# Designing a minibinder against a bacterial phosphoesterase

This site on a bacterial phosphoesterase mixes aromatic and small nonpolar side chains with charges of both signs. An 88-residue helical minibinder must somehow cover the greasy surface while accommodating the charges. Every structure and binding effect described here is a computational prediction, not a measurement.

Target sequence: MALIGIMADSHDNKAGVLAATRVFRDRQIELLLHAGDYIAPFNAGWMADVGVPMIGVFGNNDGEKFGLVARFSDLGEIHRAPYRFEHADHKFLMLHEPDEVAALAASGFYDVIVYGHTHEIDIREGETLVINPGETGGWTTGRSTVALLDTASMSVEIIDLDV

Starting binder: SNEELTEEELEAKVEKLVERLLEKMSEKDGDFEEKLKSLSKEELKAFMAKVRRRFRAVINVFPEAEDEEILLDQFDDLFDDFFEMINR

Predicted structure:
Amino acid sequence: MALIGIMADSHDNKAGVLAATRVFRDRQIELLLHAGDYIAPFNAGWMADVGVPMIGVFGNNDGEKFGLVARFSDLGEIHRAPYRFEHADHKFLMLHEPDEVAALAASGFYDVIVYGHTHEIDIREGETLVINPGETGGWTTGRSTVALLDTASMSVEIIDLDV
Amino acid sequence: SNEELTEEELEAKVEKLVERLLEKMSEKDGDFEEKLKSLSKEELKAFMAKVRRRFRAVINVFPEAEDEEILLDQFDDLFDDFFEMINR
Repeated sequence: MALIGIMADSHDNKAGVLAATRVFRDRQIELLLHAGDYIAPFNAGWMADVGVPMIGVFGNNDGEKFGLVARFSDLGEIHRAPYRFEHADHKFLMLHEPDEVAALAASGFYDVIVYGHTHEIDIREGETLVINPGETGGWTTGRSTVALLDTASMSVEIIDLDV
Repeated sequence: SNEELTEEELEAKVEKLVERLLEKMSEKDGDFEEKLKSLSKEELKAFMAKVRRRFRAVINVFPEAEDEEILLDQFDDLFDDFFEMINR
């Protein structure tokens, strides 16, 4: 099973973050991606039970960057966007803001682009798969979501969180 | 442009910050040294590994983060965990 958990824009919603963690653990993801806007460092405690590494980027509302890096250090890494990595023989790009997504997807250099910021679910299929998981916090839309990516099939499932 | 640290520079910074943290805790809690000694070797090693990992993580992202007080404020949760260990 090669599932990647993907979340963004959790915005300090404890219930949303705990629900996301529960889904990710139950689905036995192997890697967690967080595309930014956590906001506060104490969110790390809510995610501790996920049991797998996290790769994150900062969002535009993440002002306590020292605290975020410090508190999340047992779980994973948080980087400045753009952040590039390889996983399961696929090239990933993590962003927070949407401004360059279309151009970077068109470049052909990446297999997957993950972004956040807009709080809107956005799945674009093609040579580059583009994923915005929506907002885990649900504050803007009333809909708390995460995404699951199966790297074997490159299929994406959006999960509505019960918050 | 010279924000990267060698592993030696990173380790030296981490060890200095660890020493400063322990001094600060001893100043705040006169029983701190006795409380440290009450941990098993395994517990102390695990706690100190978490402390060092956290300092390394912050310095890797922010190598010019030299305000020790702001950095030390990020350890409140680890201190809570420490005190729970010694109360068992």

Each variant is compared with the reference, the best design so far. Residues belong to the binder unless marked as the target's.

## Helix 1 and the face of helices 3 and 4

Glu11, in helix 1, has no steady target contact. Is the variant with lysine in place of Glu11 predicted to bind more strongly?

Prediction: No, it appears to bind more weakly, and no reliable pose emerges. The contacts do not explain why.

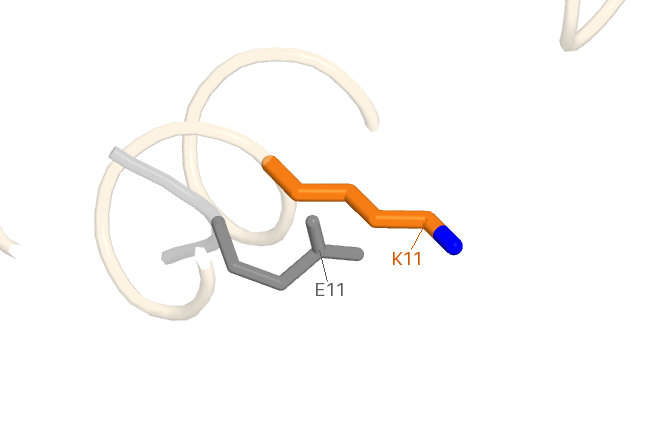
Lysine (orange) in place of Glu11 (gray), overlaid on the earlier pose, with no target residue (otherwise blue) near enough to draw. Here and below, any dashes link polar atoms that lie close in one sampled model; the text follows the consensus of the predictions, so the two can differ.

Arg54, in helix 3, lies against target Ala70 and Arg71 and hydrogen-bonds to the former's backbone. In helix 4, Leu71 rests on target Phe66, Leu72 has no steady partner, and Asp73 grazes target Arg71. Do tryptophan in place of Arg54, valine in place of Leu71, lysine in place of Leu72 and glutamate in place of Asp73 together damage the interface?

Prediction: No, they likely benefit binding, and this variant becomes the reference. Trp54 keeps the packing and hydrogen bond without setting a positive charge beside target Arg71. Glu73 reaches target Phe66, while Val71 and Lys72 have no steady contacts. Relief of repulsion may help, but no substitution is isolated.

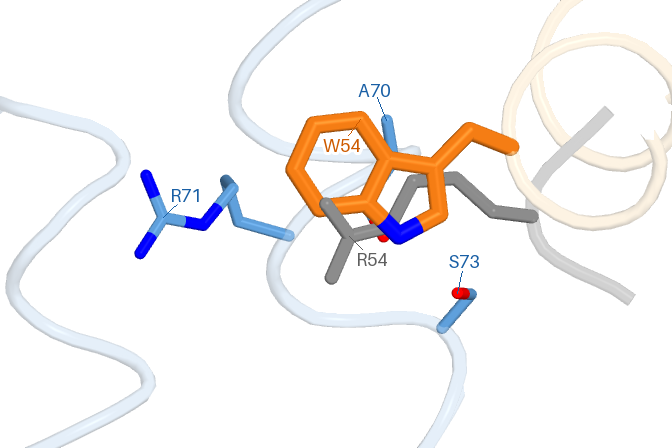
Tryptophan in place of Arg54, with target Ala70, Arg71 and Ser73.

Gln74, in helix 4, now only brushes target Phe66 and Ala70. If only predicted improvements are worth keeping, does valine in place of Gln74 qualify?

Prediction: It qualifies; binding rises sharply, making this the reference. Val74 lightly touches target Phe66, Gly67 and Ala70. Val58 regains packing on target Ala70, and Glu73 hydrogen-bonds to the backbone of target Lys65. A compact nonpolar side chain may let the surfaces settle together.

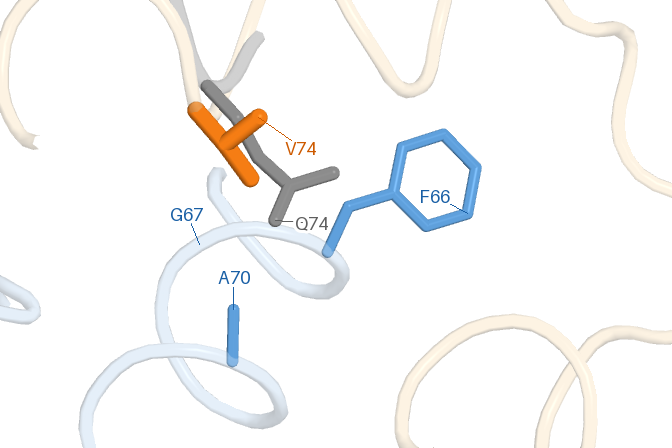
Valine in place of Gln74, with target Phe66, Gly67 and Ala70.

Trp54 covers target Ala70 and Arg71 and makes the hydrogen bond to the target's backbone. Is phenylalanine in place of Trp54 predicted to strengthen binding?

Prediction: No, binding appears much weaker. Phe54 keeps the packing but loses the hydrogen bond, and Glu73 loses its bond to target Lys65, although Arg53 gains one to target Ser73. Unlike arginine and tryptophan, phenylalanine has no side-chain donor, which may explain the loss.

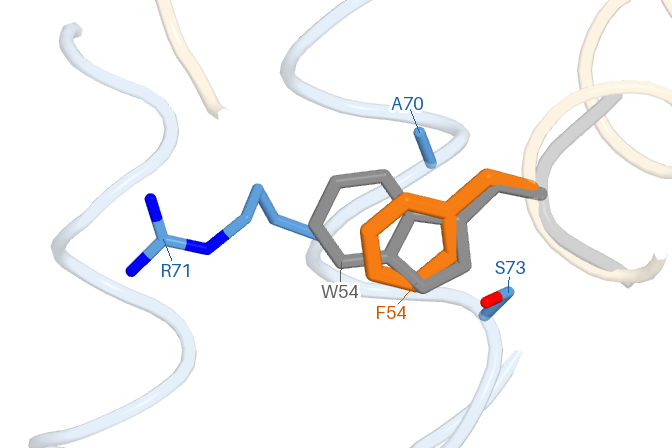
Phenylalanine in place of Trp54, with target Ala70, Arg71 and Ser73.

## Around target Phe66 and Arg80

Ala57 grazes target Val69 and Ser73, and Glu69 grazes target Phe66. Phe62, in the loop between helices 3 and 4, nestles against target Phe58, Lys65, Phe66 and Arg80. Glu73 contacts target Glu64 and Phe66 and hydrogen-bonds to the backbone from target Lys65 to Gly67. Do isoleucine in place of Ala57, leucine in place of Phe62, leucine in place of Glu69 and lysine in place of Glu73 harm the interface?

Prediction: Yes, binding likely suffers badly, with no dependable pose. Losing the aromatic ring or reversing the charge at 73 could contribute, but the effects cannot be separated.

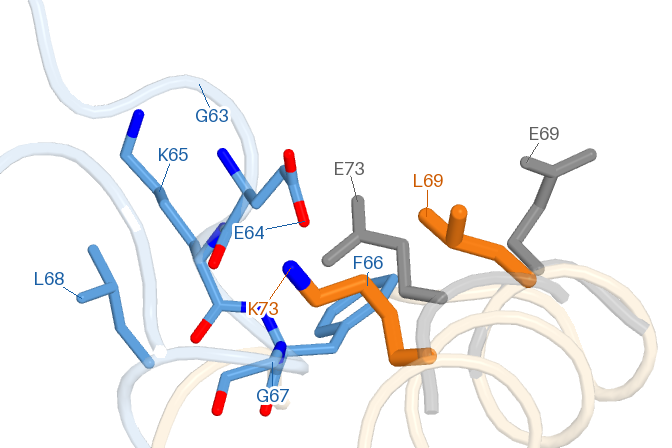
Lysine in place of Glu73 and leucine in place of Glu69, overlaid on the earlier pose, with target Gly63 through Leu68.

The binder's Glu64, in that loop, forms a salt bridge with target Arg80. Does glutamine in place of Glu64 qualify as a predicted improvement?

Prediction: It does not; binding is about level, so the reference stays. Gln64 has no steady contact, suggesting that the bridge adds little, perhaps because water competes for both charges.

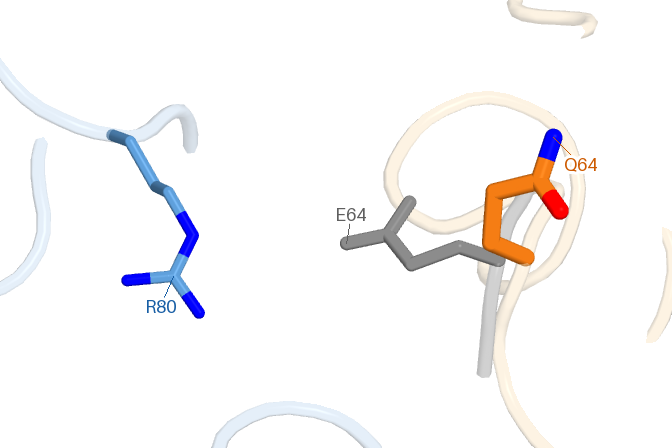
Glutamine in place of Glu64, with target Arg80.

Val58, in helix 3, sits against target Phe66, Val69 and Ala70. Is methionine in place of Val58 predicted to tighten binding?

Prediction: No, it appears far weaker, and the model cannot place it with confidence. The longer side chain probably overfills a snug space.

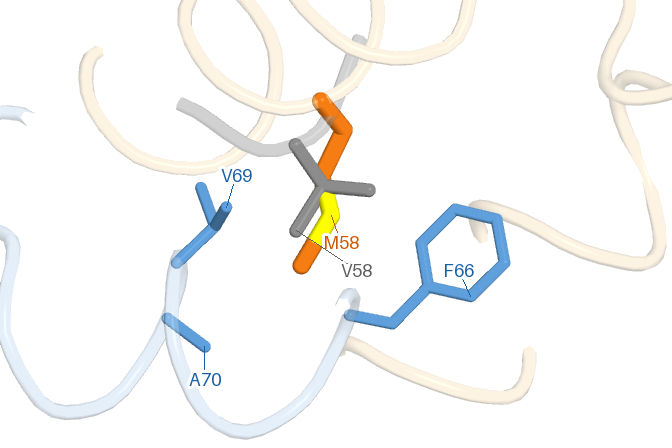
Methionine in place of Val58, with target Phe66, Val69 and Ala70.

## Helix 4 and the binder's periphery

Asp81, in helix 4, makes slight contact with target Arg71. Does glycine in place of Asp81 damage the interface?

Prediction: Yes, binding likely suffers greatly. Gly81 has no steady contact, Glu73 comes near the like-charged target Glu64, and Asp77 meets target Pro41. Glycine may loosen the helix, besides removing a charge that complements the arginine.

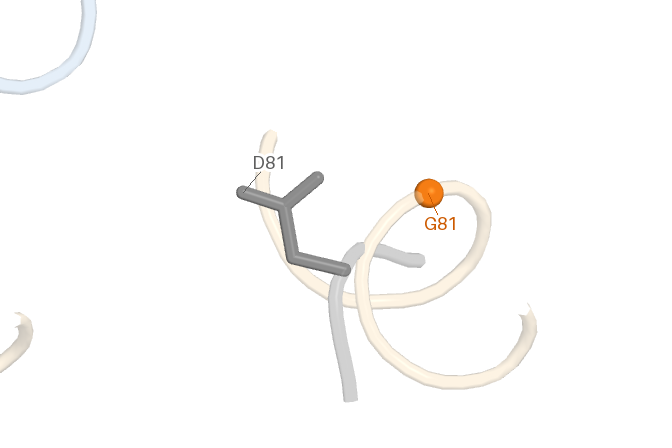
Glycine in place of Asp81, with the old binder overlaid on the new pose and no target residue near enough to draw.

Val74 rests lightly on target Phe66, Gly67 and Ala70. Does serine in place of Val74 earn a place among predicted improvements?

Prediction: It does not; binding falls steeply. Ser74 only grazes target Phe66. Glu69 gains packing there, but Trp54 and Val58 lose their hydrogen bond and packing, respectively, with target Ala70. Both polar residues tried here fare worse than valine, so smallness alone seems insufficient.

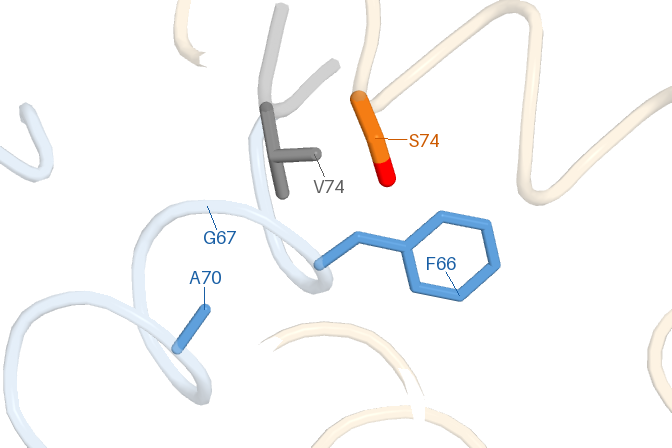
Serine in place of Val74, with target Phe66, Gly67 and Ala70.

Phe82, in helix 4, has no steady target contact. Is leucine in place of Phe82 predicted to bind more strongly?

Prediction: Yes, it appears stronger and becomes the reference. Leu82 also stays clear of the target. Glu69 settles on target Phe66, and Asp77 meets target Glu64 and hydrogen-bonds to the backbone of target Gly67, while Trp54 and Glu73 lose some contacts. Repacking within the binder may shift helix 4.

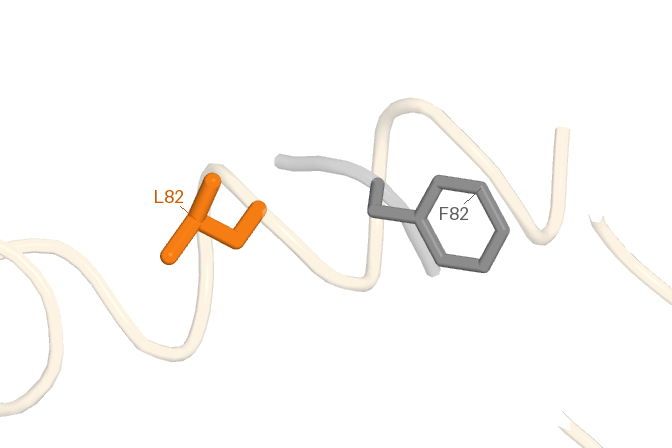
Leucine in place of Phe82, with the old binder overlaid on the new pose and no target residue near enough to draw.

Glu3, in the N-terminal loop, has no steady partner on the target. Does leucine in place of Glu3 harm the interface?

Prediction: Yes, binding likely suffers. Leu3 makes no steady contact either. Asp77 loses its new contacts while Trp54 and Glu73 regain some, but the link to this position is unclear.

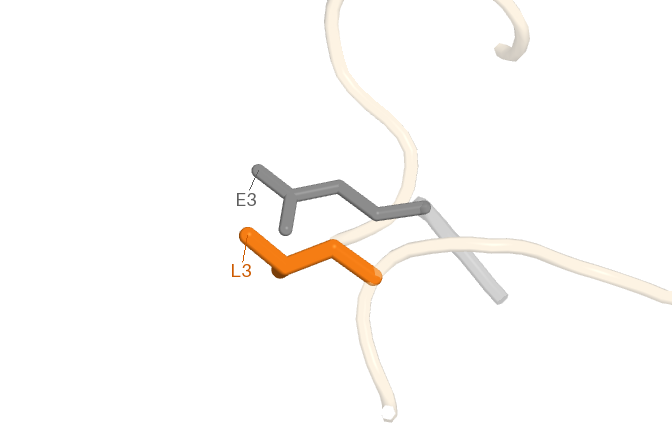
Leucine in place of Glu3, with the old binder overlaid on the new pose and no target residue near enough to draw.

## Helix 3 and its neighbors

Lys50 grazes target Asp74, while Arg53 forms a salt bridge with it and touches target Ser73. Phe62 contacts target Phe58, Lys65, Phe66, Val69 and Arg80, and Asp77 lies against target Glu64 and Gly67. Do arginine in place of Lys50, serine in place of Arg53, isoleucine in place of Phe62 and glutamate in place of Asp77 qualify as a predicted improvement?

Prediction: They do not; binding drops sharply, with no trustworthy pose. Removing both a salt bridge and an aromatic ring is plausibly costly, though no single substitution can be blamed.

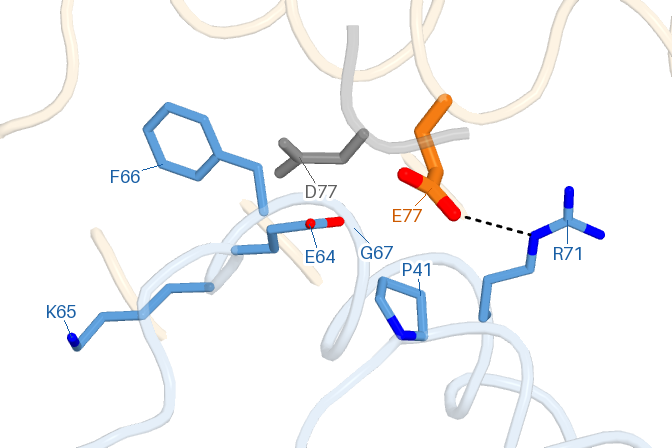
Glutamate in place of Asp77, with target Pro41, Glu64, Lys65, Phe66, Gly67 and Arg71.

Ala57, in helix 3, skims target Val69 and Ser73. Is serine in place of Ala57 predicted to strengthen binding?

Prediction: No, it appears weaker. Ser57 makes the same light contacts, so they offer no explanation. Serine's lower helix propensity may matter.

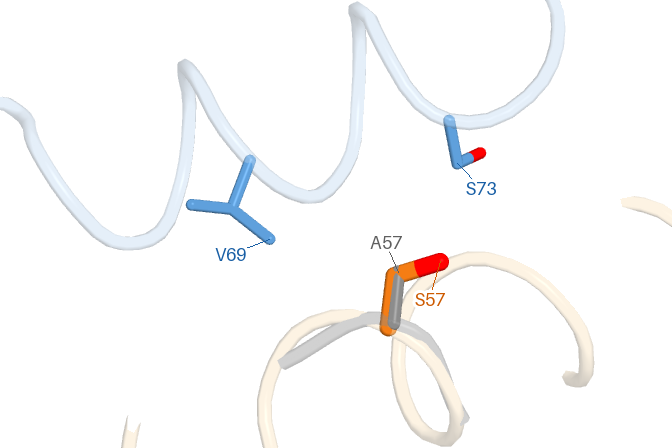
Serine in place of Ala57, with target Val69 and Ser73.

Arg53 pairs with target Asp74, and Phe62 spans the patch around target Phe66, which Ile70 also touches. Leu78, in helix 4, covers target Pro41, Gly67 and Arg71. Do lysine in place of Arg53, tyrosine in place of Phe62, alanine in place of Ile70 and threonine in place of Leu78 damage the interface?

Prediction: Yes, binding likely suffers severely. Lys53 keeps the salt bridge and Ala70 still touches target Phe66, but Tyr62 loses target Val69 and Thr78 retains only target Arg71. Reduced nonpolar coverage is a plausible shared cause.

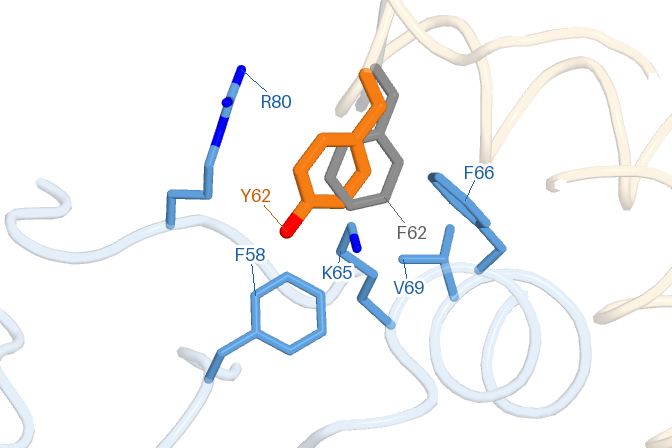
Tyrosine in place of Phe62, with target Phe58, Lys65, Phe66, Val69 and Arg80.

Arg56, in helix 3, lacks a steady target contact. Does lysine in place of Arg56 count as a predicted improvement?

Prediction: It does not; binding goes down. Lys56 also has no steady partner. Trp54 loses its hydrogen bond, and Glu69 and Asp77 lose packing, although Glu73 gains contacts. The effect is presumably indirect.

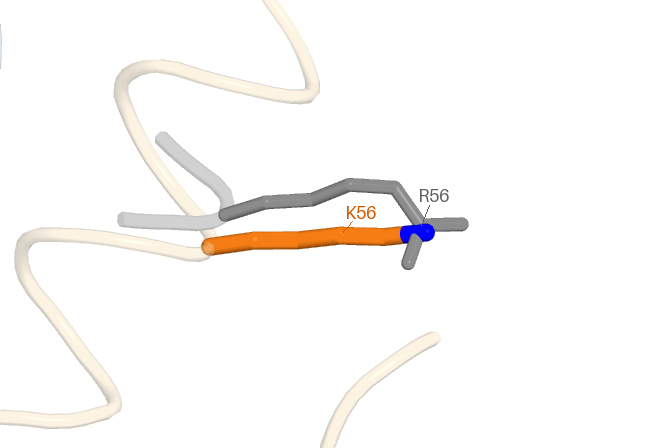
Lysine in place of Arg56, with no target residue near enough to draw.

Phe83, in helix 4, makes no steady contact with the target. Is glutamine in place of Phe83 predicted to bind more strongly?

Prediction: No, it appears weaker. Gln83 stays off the target, and Asp77 loses contacts as Trp54 and Glu73 gain some. A polar residue here may disturb the binder's own packing.

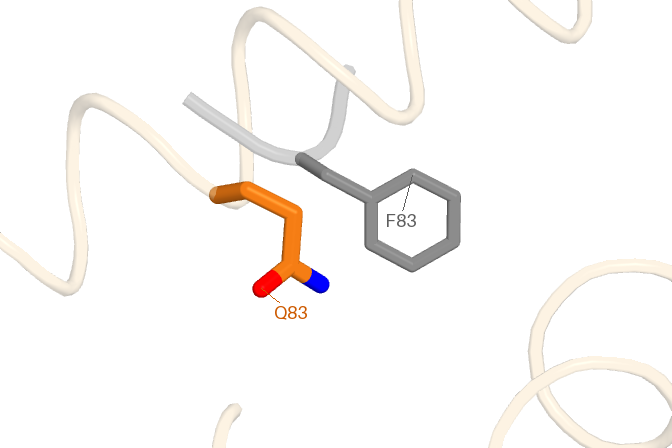
Glutamine in place of Phe83, with the old binder overlaid on the new pose and no target residue near enough to draw.

## The whole interface

The best design carries Trp54, Val71, Lys72, Glu73, Val74 and Leu82. It is predicted to bind far better than the starting binder, with a confidently modelled interface.

Final binder: SNEELTEEELEAKVEKLVERLLEKMSEKDGDFEEKLKSLSKEELKAFMAKVRRWFRAVINVFPEAEDEEIVKEVFDDLFDDLFEMINR

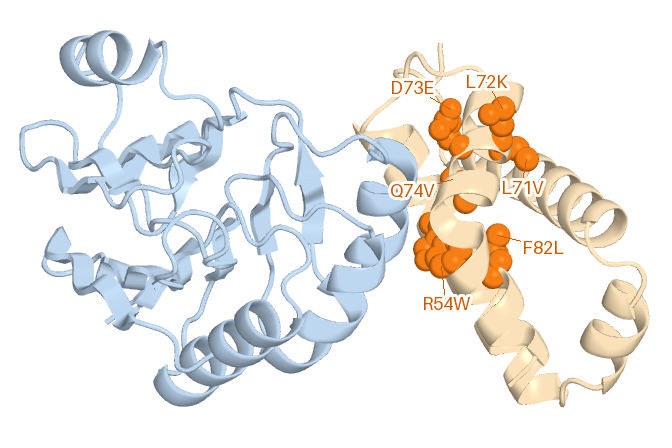
The final complex, with the target pale blue, the binder pale orange and side chains that differ from the start as orange spheres.

The predictions favor close nonpolar coverage of target Phe66, Val69 and Ala70, with compact valines at binder positions 58 and 74. Position 54 does best with tryptophan, which offers both packing and a hydrogen-bond donor. Phe62, Ile70 and Leu78 extend the coverage, although they are changed only in combinations.

Around that center, Arg53 pairs with target Asp74 and Asp81 with target Arg71, while the salt bridge to target Arg80 seems dispensable. Away from the target, leucine is favored over phenylalanine at 82.

The predictions argue against a longer side chain at 58, polar residues at 74, a ring without a donor at 54, serine at 57 and glycine at 81. They also caution against treating positions without target contacts as free to change.